Variants of an antibody Fv against a bacterial ribbon-helix-helix CopG domain-containing protein

The target, a ribbon-helix-helix protein CopG domain-containing protein: MMAMMEGRCYERHDFQVLVLQEFGKRRPRSPEETKRLQEEYLRLLEEIPRMWEEFVEKHKNIYERFGYLDVVVHDDLRVERKKLQRGRPKEEKSKSYRITVRLDDELYELLQKYCQTKNMSESEAVRQLISELKWKRF

The starting Fv, with VH and VL each numbered sequentially: VH: QVQLQESGPGLVKPSQTLSLTCSFSGFSLSTNLFIAGWIRQPSGKGLEWLAHIFTDGITNYNPSLKSRLTISKDTSKNQVSLKITSVTAADTAVYFCARINPMSQGFASWGQGTLVTVSS VL: DIQMTQSTSSLSASVGDRVTITCRASQSIWDRLNWYQQKPGKAVKLLIYWADILQSGVPSRFSGSGSGTDYTLTISSLQQEDFATYFCQQFENLPLTFGQGTKLEIK

Predicted structure:
Amino acid sequence: MMAMMEGRCYERHDFQVLVLQEFGKRRPRSPEETKRLQEEYLRLLEEIPRMWEEFVEKHKNIYERFGYLDVVVHDDLRVERKKLQRGRPKEEKSKSYRITVRLDDELYELLQKYCQTKNMSESEAVRQLISELKWKRF
Amino acid sequence: QVQLQESGPGLVKPSQTLSLTCSFSGFSLSTNLFIAGWIRQPSGKGLEWLAHIFTDGITNYNPSLKSRLTISKDTSKNQVSLKITSVTAADTAVYFCARINPMSQGFASWGQGTLVTVSS
Amino acid sequence: DIQMTQSTSSLSASVGDRVTITCRASQSIWDRLNWYQQKPGKAVKLLIYWADILQSGVPSRFSGSGSGTDYTLTISSLQQEDFATYFCQQFENLPLTFGQGTKLEIK
């Protein structure tokens, strides 16, 4: 039996993974329950953007200061911030580093299409794409 | 009812990029939530999961192929695609696409498979 | 990575036999296991998900059981169309991994 899902969330994608992993602990017992859980999963997937936005707004001062929220997802899918951080914030992941790059027309158009599709700013899109490098080898 | 069909080049030379496309019929990617993925099988060998993509664009990749994989979707064409860069003879296999059931995380609908051979 | 082992690569049986195919995971997978049937030139078919739930359209002679690391697929009365290769697959952890397969052959 796995413990409650908890983790550090920099963006909606991290939050979605935690919430869906907690939901995924639900074992169906019949084909009927499987269908019901699939419907719940789909509804949850549609709700997660709003859940993240409300959670960030509730903890706005902390999110702005650290660039992440430490999240606990309960077995009923309630989310709360992990309240106690020991020590000072040494590894603050606010947006502390700036890069500047020139893009040719082709790359710029690709970036714009991605931003429109995902409803993201350019900065958000670049951060998301860089974060995906954690699953790639060099 | 839901049918998946792989499309690929058949023959690819080493060091080139292998591109595969999965076309869905009986199921609209633009109006439904989905998880779609790719599995391969070398001749006489077992099945190897490669990647999958969610409706919202989240992707997961098999780390054994490292950064050589890119999975993408084009919902307006009802297609999911896979690219494998820098192919070698070890990439010779039958490639399947499949739709993943989110609650079983099982490959509930499979295509028939398409053979890709990597040869000089 | 979680390794899935099917200790029997080939199994001979006759129509009407009760057949059991086994699968072992390298660590506990908490019933997060699926069974598949593969025939040459045909799409792979999901039989059982979550260790023991029968997929829609699959005959009731197929059943799954097990827990922890040890899982079984049972065919209660073998039919001619059941000669195929059978794979287990875990979904406890990424990467998703399959057993190497058990080929069921006519005796």
């Amino acid at each position: 039996m796995m413990a409650m899902m908890e983790g550090r969330c920099y963006e909606r994608h991290d939050f979605q993974v935690l919430v869906l992993q907690e939901f995924g602990k639900r074992r169906p017992r019949s084909p009927e329950e499987t269908k019901r859980l699939q419907e719940e999963y789909l509804r949850l997937l549609e709700e997660i953007p709003r859940m993240w936005e409300e959670f960030v707004e509730k903890h706005k001062n902390i999110y702005e200061r650290f660039g992440y929220l430490d999240v606990v997802v309960h077995d009923d899918l309630r989310v709360e911030r992990k309240k106690l951080q020991r020590g000072r914030p040494k590894e603050e992941k606010s947006k502390s580093y700036r890069i500047t790059v020139r893009l040719d027309d082709e790359l710029y158009e690709l970036l714009q299409k991605y931003c429109q599709t995902k409803n993201m700013s350019e900065s958000e899109a670049v951060r998301q794409l860089i974060s995906e490098l954690k699953w790639k080898r060099f | 009812q839901v049918q998946l069909q792989e499309s690929g080049p058949g023959l690819v030379k080493p060091s080139q990029t292998l591109s595969l496309t999965c076309s869905f019929s009986g199921f609209s990617l633009s109006t439904n939530l989905f998880i779609a993925g790719w599995i391969r099988q070398p001749s006489g060998k077992g099945l190897e999961w490669l990647a999958h993509i969610f409706t919202d664009g989240i992707t997961n990749y098999n780390p054994s192929l490292k950064s050589r994989l890119t999975i993408s979707k084009d919902t307006s064409k009802n297609q999911v695609s896979l690219k494998i860069t820098s192919v070698t003879a070890a990439d010779t296999a039958v490639y399947f696409c499949a739709r993943i059931n989110p609650m079983s995380q099982g490959f509930a609908s499979w295509g028939q498979g398409t053979l890709v051979t990597v040869s000089s | 990575d979680i390794q899935m082992t099917q200790s029997t690569s080939s199994l001979s049986a006759s129509v009407g036999d009760r057949v059991t195919i086994t699968c072992r995971a390298s660590q506990s997978i908490w019933d997060r296991l699926n069974w598949y049937q593969q025939k040459p030139g045909k799409a792979v078919k999901l039989l059982i998900y979550w260790a023991d739930i029968l997929q829609s359209g699959v005959p009731s002679r197929f059943s799954g059981s097990g827990s922890g690391t040890d899982y079984t697929l049972t065919i209660s009365s073998l039919q001619q169309e059941d000669f195929a290769t059978y794979f287990c697959q875990q979904f406890e952890n990424l990467p998703l991994t399959f057993g190497q397969g058990t080929k069921l052959e006519i005796k």

All structures and binding outcomes here were predicted, and none was checked by experiment.

The first step put glutamate in place of VL Ile53, which lay against target Pro28, Arg29 and Pro31. With glutamate present, predicted binding appeared greatly diminished. No reliable pose emerged, perhaps because a charge suited this proline-rich patch poorly. The starting design remained the incumbent, the best so far.

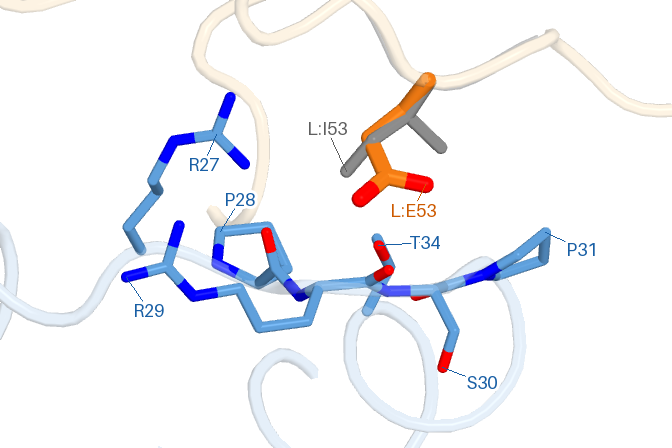
Glutamate (orange) in place of VL Ile53 (gray), overlaid on the earlier pose, with target Pro28, Arg29 and Pro31 in blue. These views use one predicted model apiece and draw its polar contacts as dashes; some don't hold up in repeat predictions, and the text doesn't count them.

Next came leucine in place of VH Phe54, tyrosine in place of VH Asn60 and phenylalanine in place of VH Met103. Phe54 had grazed target Tyr41, Asn60 had no steady partner, and Met103 had touched target Phe23, Leu37, Gln38 and Tyr41. This Fv was predicted to bind far more tightly and became the incumbent. In a shifted pose, Leu54 met target Leu45, Tyr60 lay on target His13 and hydrogen-bonded to Gln16, and Phe103 added target Arg26 and Pro28. The new rings probably filled space better, though neither was added alone.

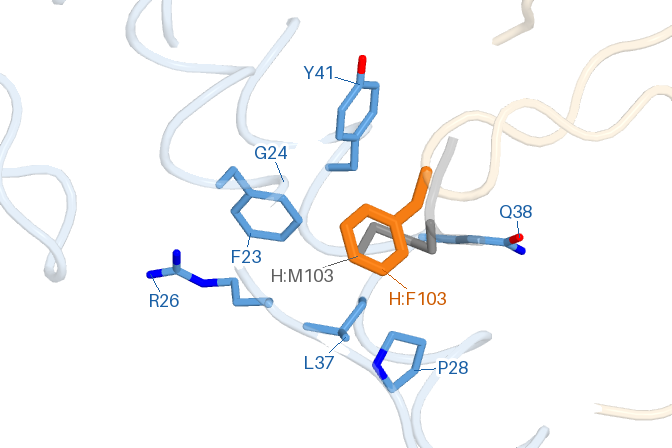
Phenylalanine in place of VH Met103, among target Phe23, Pro28, Leu37 and Tyr41.

Leucine then went in place of VH Tyr61, which made no lasting target contact. The variant was modelled to bind about as strongly as before and was not kept. Leucine found no partner either, which likely explained the indifference.

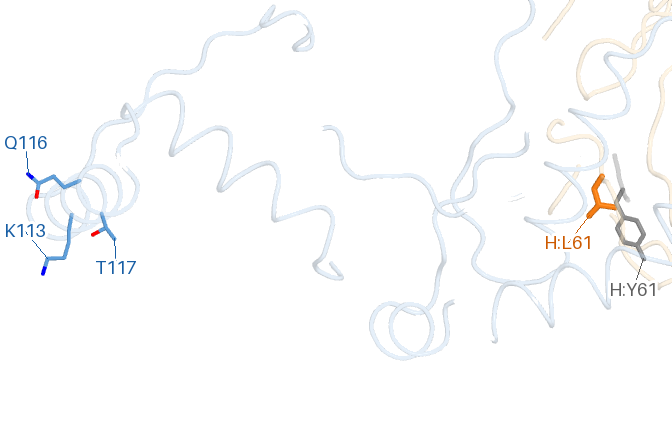
Leucine in place of VH Tyr61, with target Lys113, Gln116 and Thr117.

The fourth step put isoleucine in place of VL Arg32, which had gained a hydrogen bond to the backbone of target Gly24 in the second. This pushed predicted binding sharply downward, so arginine stayed. There was no trustworthy pose, but a short, nonpolar side chain could not have supplied that bond.

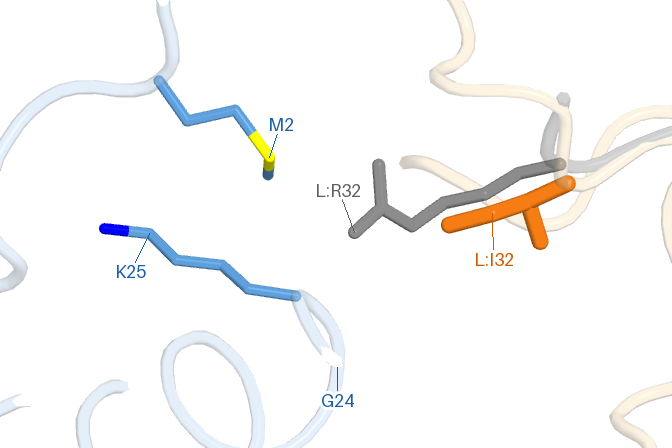
Isoleucine in place of VL Arg32, overlaid near target Gly24 and Lys25.

Lysine next went in place of both VH Leu33, which touched target Leu42 and Glu46, and VL Arg32, the partner of target Gly24. With both lysines, computed binding appeared enhanced, and they were carried forward. VL Lys32 preserved the backbone bond, while VH Lys33 kept its packing and added a salt bridge to Glu46. That charge pair was the likeliest gain, although the changes were not separated.

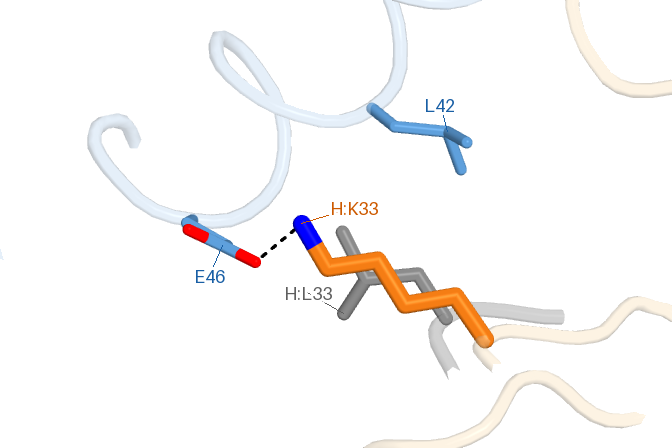
Lysine in place of VH Leu33, beside target Leu42 and Glu46.

The sixth step put asparagine in place of VH Pro102, and leucine in place of VL Trp30 and VL Glu92. Pro102 had rested on target Gln38, Tyr41 and Leu42, Trp30 on target Met2, and Glu92 on nothing consistently. The Fv was expected to bind far less tightly and was dropped. Asn102 held only Tyr41, which VH Phe103 lost, and neither leucine engaged. Losing proline's rigid, nonpolar ring may have loosened the loop.

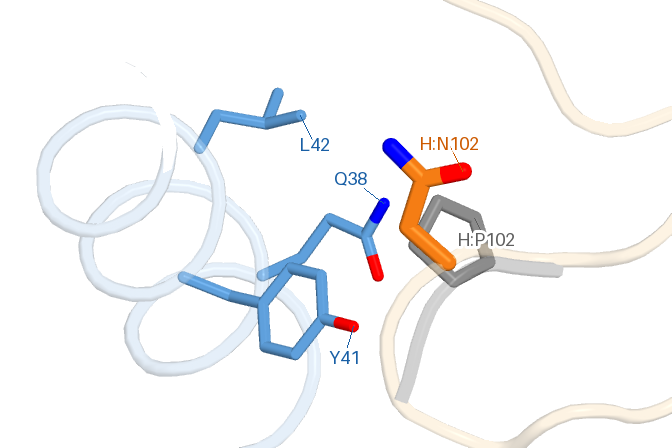
Asparagine in place of VH Pro102, with target Gln38, Tyr41 and Leu42.

Then came phenylalanine in place of VH Tyr60, leucine in place of VL Asp31 and aspartate in place of VL Asn93. Tyr60 had engaged target His13 and Gln16, Asp31 had formed a salt bridge with target Arg27, and Asn93 had brushed target Gln21. The variant bound much more weakly in the model, and the incumbent stood. The Gln16 bond and the salt bridge vanished, as did a backbone hydrogen bond between VL Trp50 and Arg27. Packing alone apparently could not replace these polar links.

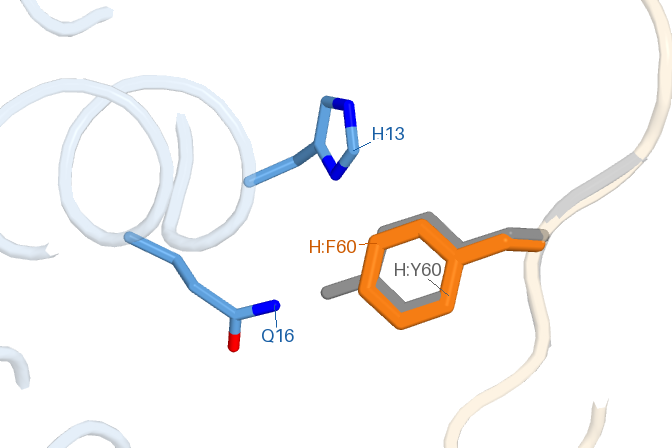
Phenylalanine in place of VH Tyr60, with target His13 and Gln16.

The eighth step put just asparagine in place of VL Asp31, that partner of target Arg27. It pushed expected binding downward and was set aside. Asn31 still hydrogen-bonded to the arginine, but the salt bridge and the VL Trp50 backbone bond were gone, suggesting that the charge itself mattered.

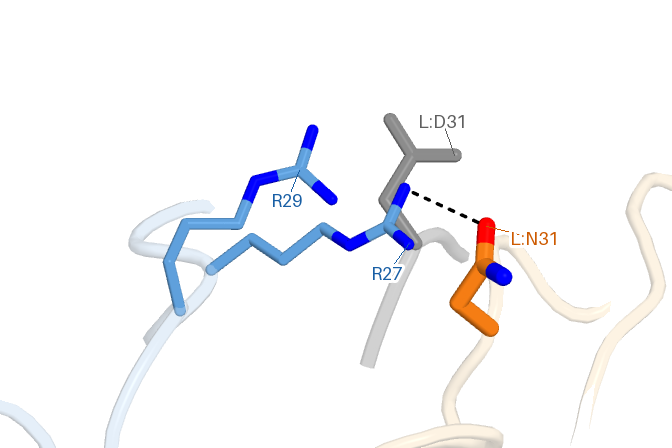
Asparagine in place of VL Asp31, near target Arg27 and Arg29.

Tryptophan then went in place of both VH Ile58, which skimmed target Arg12 and Gln16, and VH Phe103, nestled among target Phe23, Arg26, Pro28, Leu37 and Tyr41. In their presence, modelled binding appeared much diminished, and neither was kept. Trp58 made no steady contact, while Trp103 added target Gly24 in a shifted pose. The rings may have been too bulky, but the contacts did not explain the loss.

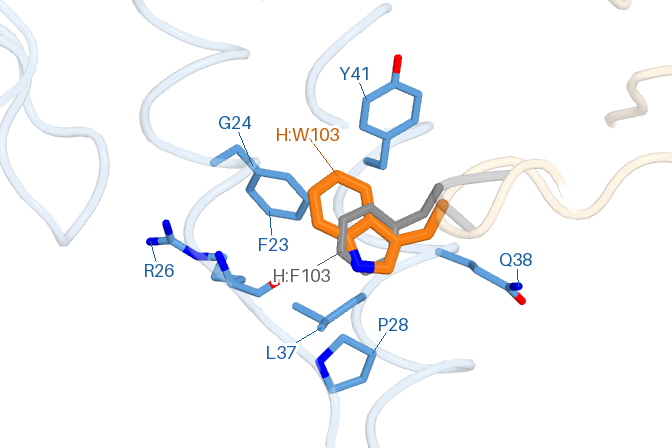
Tryptophan in place of VH Phe103, among target Phe23, Gly24, Leu37 and Tyr41.

The tenth step put isoleucine in place of VH Phe103, in that same pocket, and tyrosine in place of VL Lys32, bonded to target Gly24. This Fv was predicted to bind less tightly than the incumbent, which stayed. The pose moved, Ile103 lost target Phe23 and Tyr41, and both the Gly24 bond and the VH Lys33 salt bridge broke. Isoleucine possibly underfilled the pocket, though tyrosine could have shared the blame.

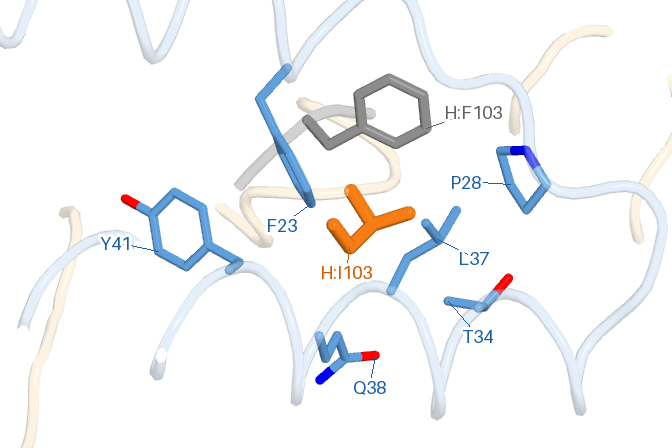
Isoleucine in place of VH Phe103, with target Phe23, Thr34, Leu37 and Tyr41.

Next, phenylalanine went back in place of VH Leu54, which touched target Leu45. The Fv was computed to bind more strongly and became the incumbent. Phe54 also lay on Leu45, while VH Ile58 reached target His13, and VH Tyr60 gained target Val17 and a bond to the His13 backbone. The larger ring seemed to help by seating its neighbours.

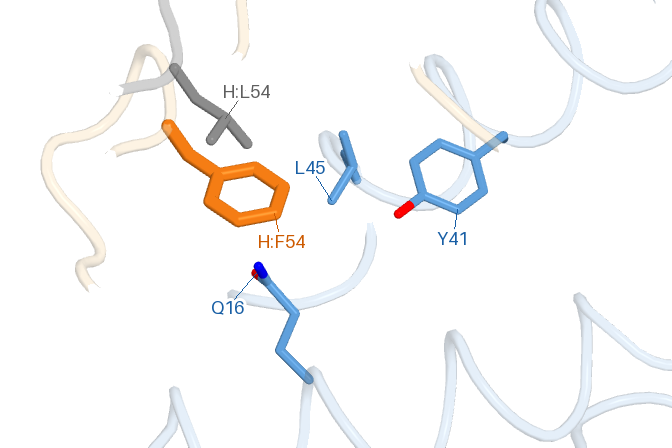
Phenylalanine in place of VH Leu54, near target Gln16, Tyr41 and Leu45.

The twelfth step put serine in place of VL Trp30, which leaned on target Met2. Predicted binding went essentially nowhere, and tryptophan was retained. Serine lost the contact, so it was probably worth little.

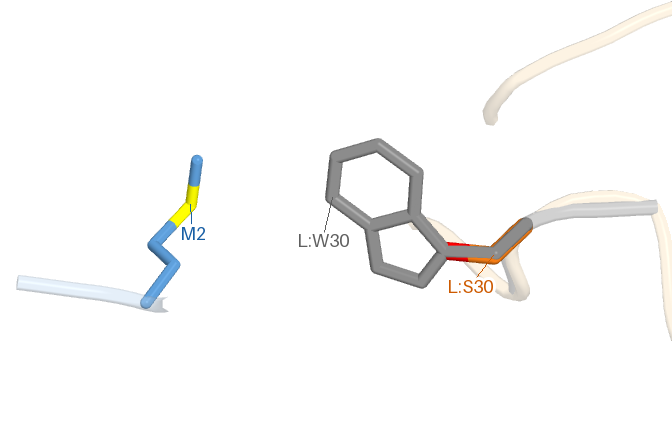
Serine in place of VL Trp30, with target Met2.

Then came leucine in place of VH Tyr60, arginine in place of VL Trp50 and tyrosine in place of VL Asp52. Tyr60 had held target His13, Gln16 and Val17, Trp50 had covered target Arg27 and Pro28, and Asp52 had formed a salt bridge with Arg27. With these changes, predicted binding appeared severely diminished, leaving the incumbent standing. No dependable pose formed. Adding positive charge beside Arg27 while removing an acid was one plausible cause.

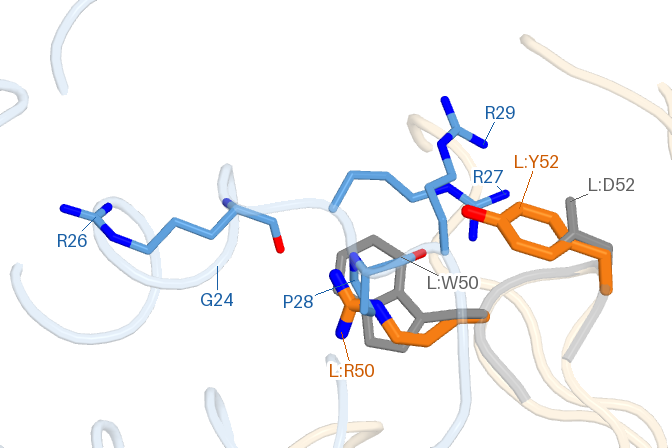
Arginine in place of VL Trp50 and tyrosine in place of VL Asp52, overlaid near target Arg27 and Pro28.

The fourteenth step put isoleucine in place of VH Phe54, threonine in place of VH Ile58 and asparagine in place of VL Asp52. Their target partners had been, respectively, Leu45, Arg12 with His13, and Arg27. The variant was expected to bind far less tightly and was discarded. Both smaller VH residues made only glancing contact, VH Asp56 lost its salt bridge to Arg12, and Asn52 offered Arg27 just a hydrogen bond. These losses presumably added up.

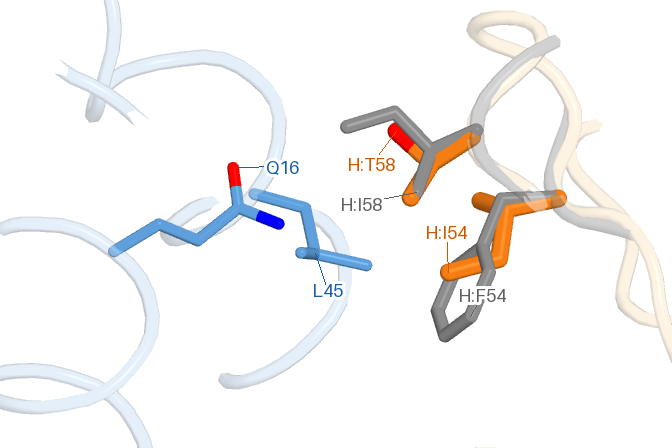
Threonine in place of VH Ile58 and isoleucine in place of VH Phe54, with target Gln16 and Leu45.

Glycine next went in place of VL Trp30, beside target Met2, and leucine in place of VL Ile53, which spanned target Pro28 to Pro31. In the model, this Fv bound about as strongly as the incumbent, which remained. Gly30 released Met2, while Leu53 kept target Pro28 and Ser30, apparently enough packing for that loop.

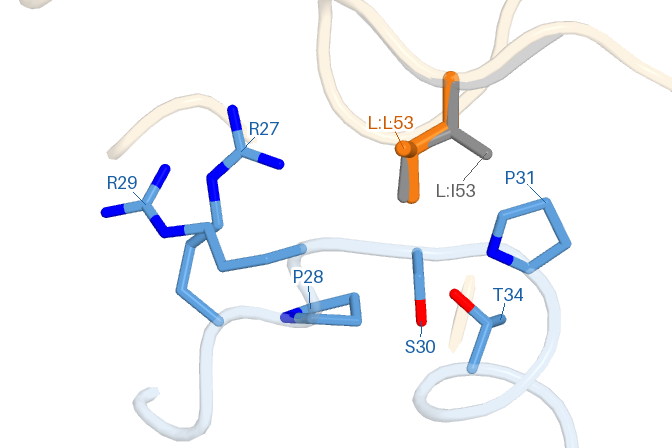
Leucine in place of VL Ile53, along target Pro28 to Pro31.

The sixteenth step put glutamine in place of VH Ile58, isoleucine in place of VH Phe103 and histidine in place of VL Lys32. Ile58 had touched target Arg12 and His13, Phe103 had filled its pocket, and Lys32 by then only grazed target Gln21, Gly24 and Lys25. The changes drove computed binding steeply downward and were dropped. Without a credible pose the cause was uncertain, though loss of the pocket's ring was again a suspect.

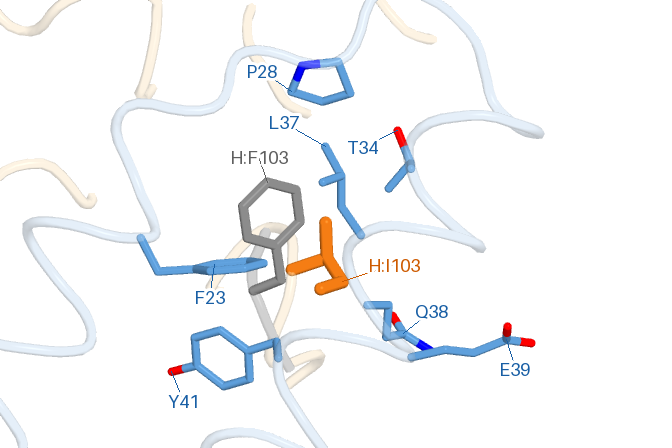
Isoleucine in place of VH Phe103, overlaid among target Phe23, Pro28, Leu37 and Tyr41.

Leucine alone then went in place of VL Ile53, along target Pro28 to Pro31. Predicted binding appeared largely unaffected, and isoleucine stayed. Leu53 again held target Pro28 and Ser30, suggesting that either aliphatic shape would serve.

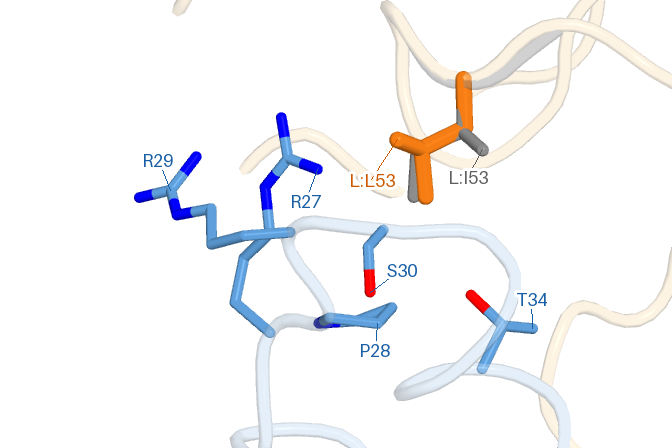
Leucine in place of VL Ile53, with target Pro28, Arg29 and Ser30.

The best design overall came from the eleventh step and was predicted to bind far better than the start. It differed by VH Lys33, Tyr60 and Phe103 and by VL Lys32: VH: QVQLQESGPGLVKPSQTLSLTCSFSGFSLSTNKFIAGWIRQPSGKGLEWLAHIFTDGITYYNPSLKSRLTISKDTSKNQVSLKITSVTAADTAVYFCARINPFSQGFASWGQGTLVTVSS VL: DIQMTQSTSSLSASVGDRVTITCRASQSIWDKLNWYQQKPGKAVKLLIYWADILQSGVPSRFSGSGSGTDYTLTISSLQQEDFATYFCQQFENLPLTFGQGTKLEIK

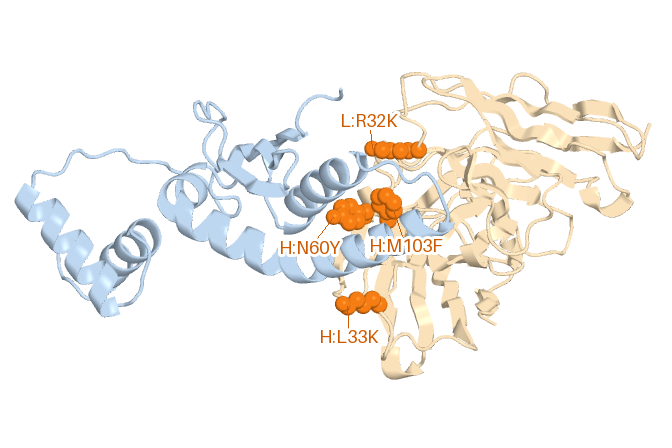
The final complex, with the target pale blue, the Fv pale orange and the side chains that differ from the start as orange spheres.

The predictions favored phenylalanine at VH 103, among target Phe23, Pro28, Leu37 and Tyr41, with VH Pro102 beside it. They also favored VH Phe54 on target Leu45, VH Ile58 and a hydrogen-bonding VH Tyr60 around target His13 and Gln16, and VH Lys33 opposite target Glu46. Target Arg27 was best served by VL Trp50 and the acids VL Asp31 and Asp52. VL 53 suited an aliphatic residue and VL 32 a long basic one, while VL 30 and VH 61 tolerated the changes tested there without other damage. The predictions argued against an acid at VL 53, isoleucine at VL 32 and neutralizing VL Asp31, and, from combined changes only, against neutralizing VL Asp52 or putting tryptophan or isoleucine at VH 103.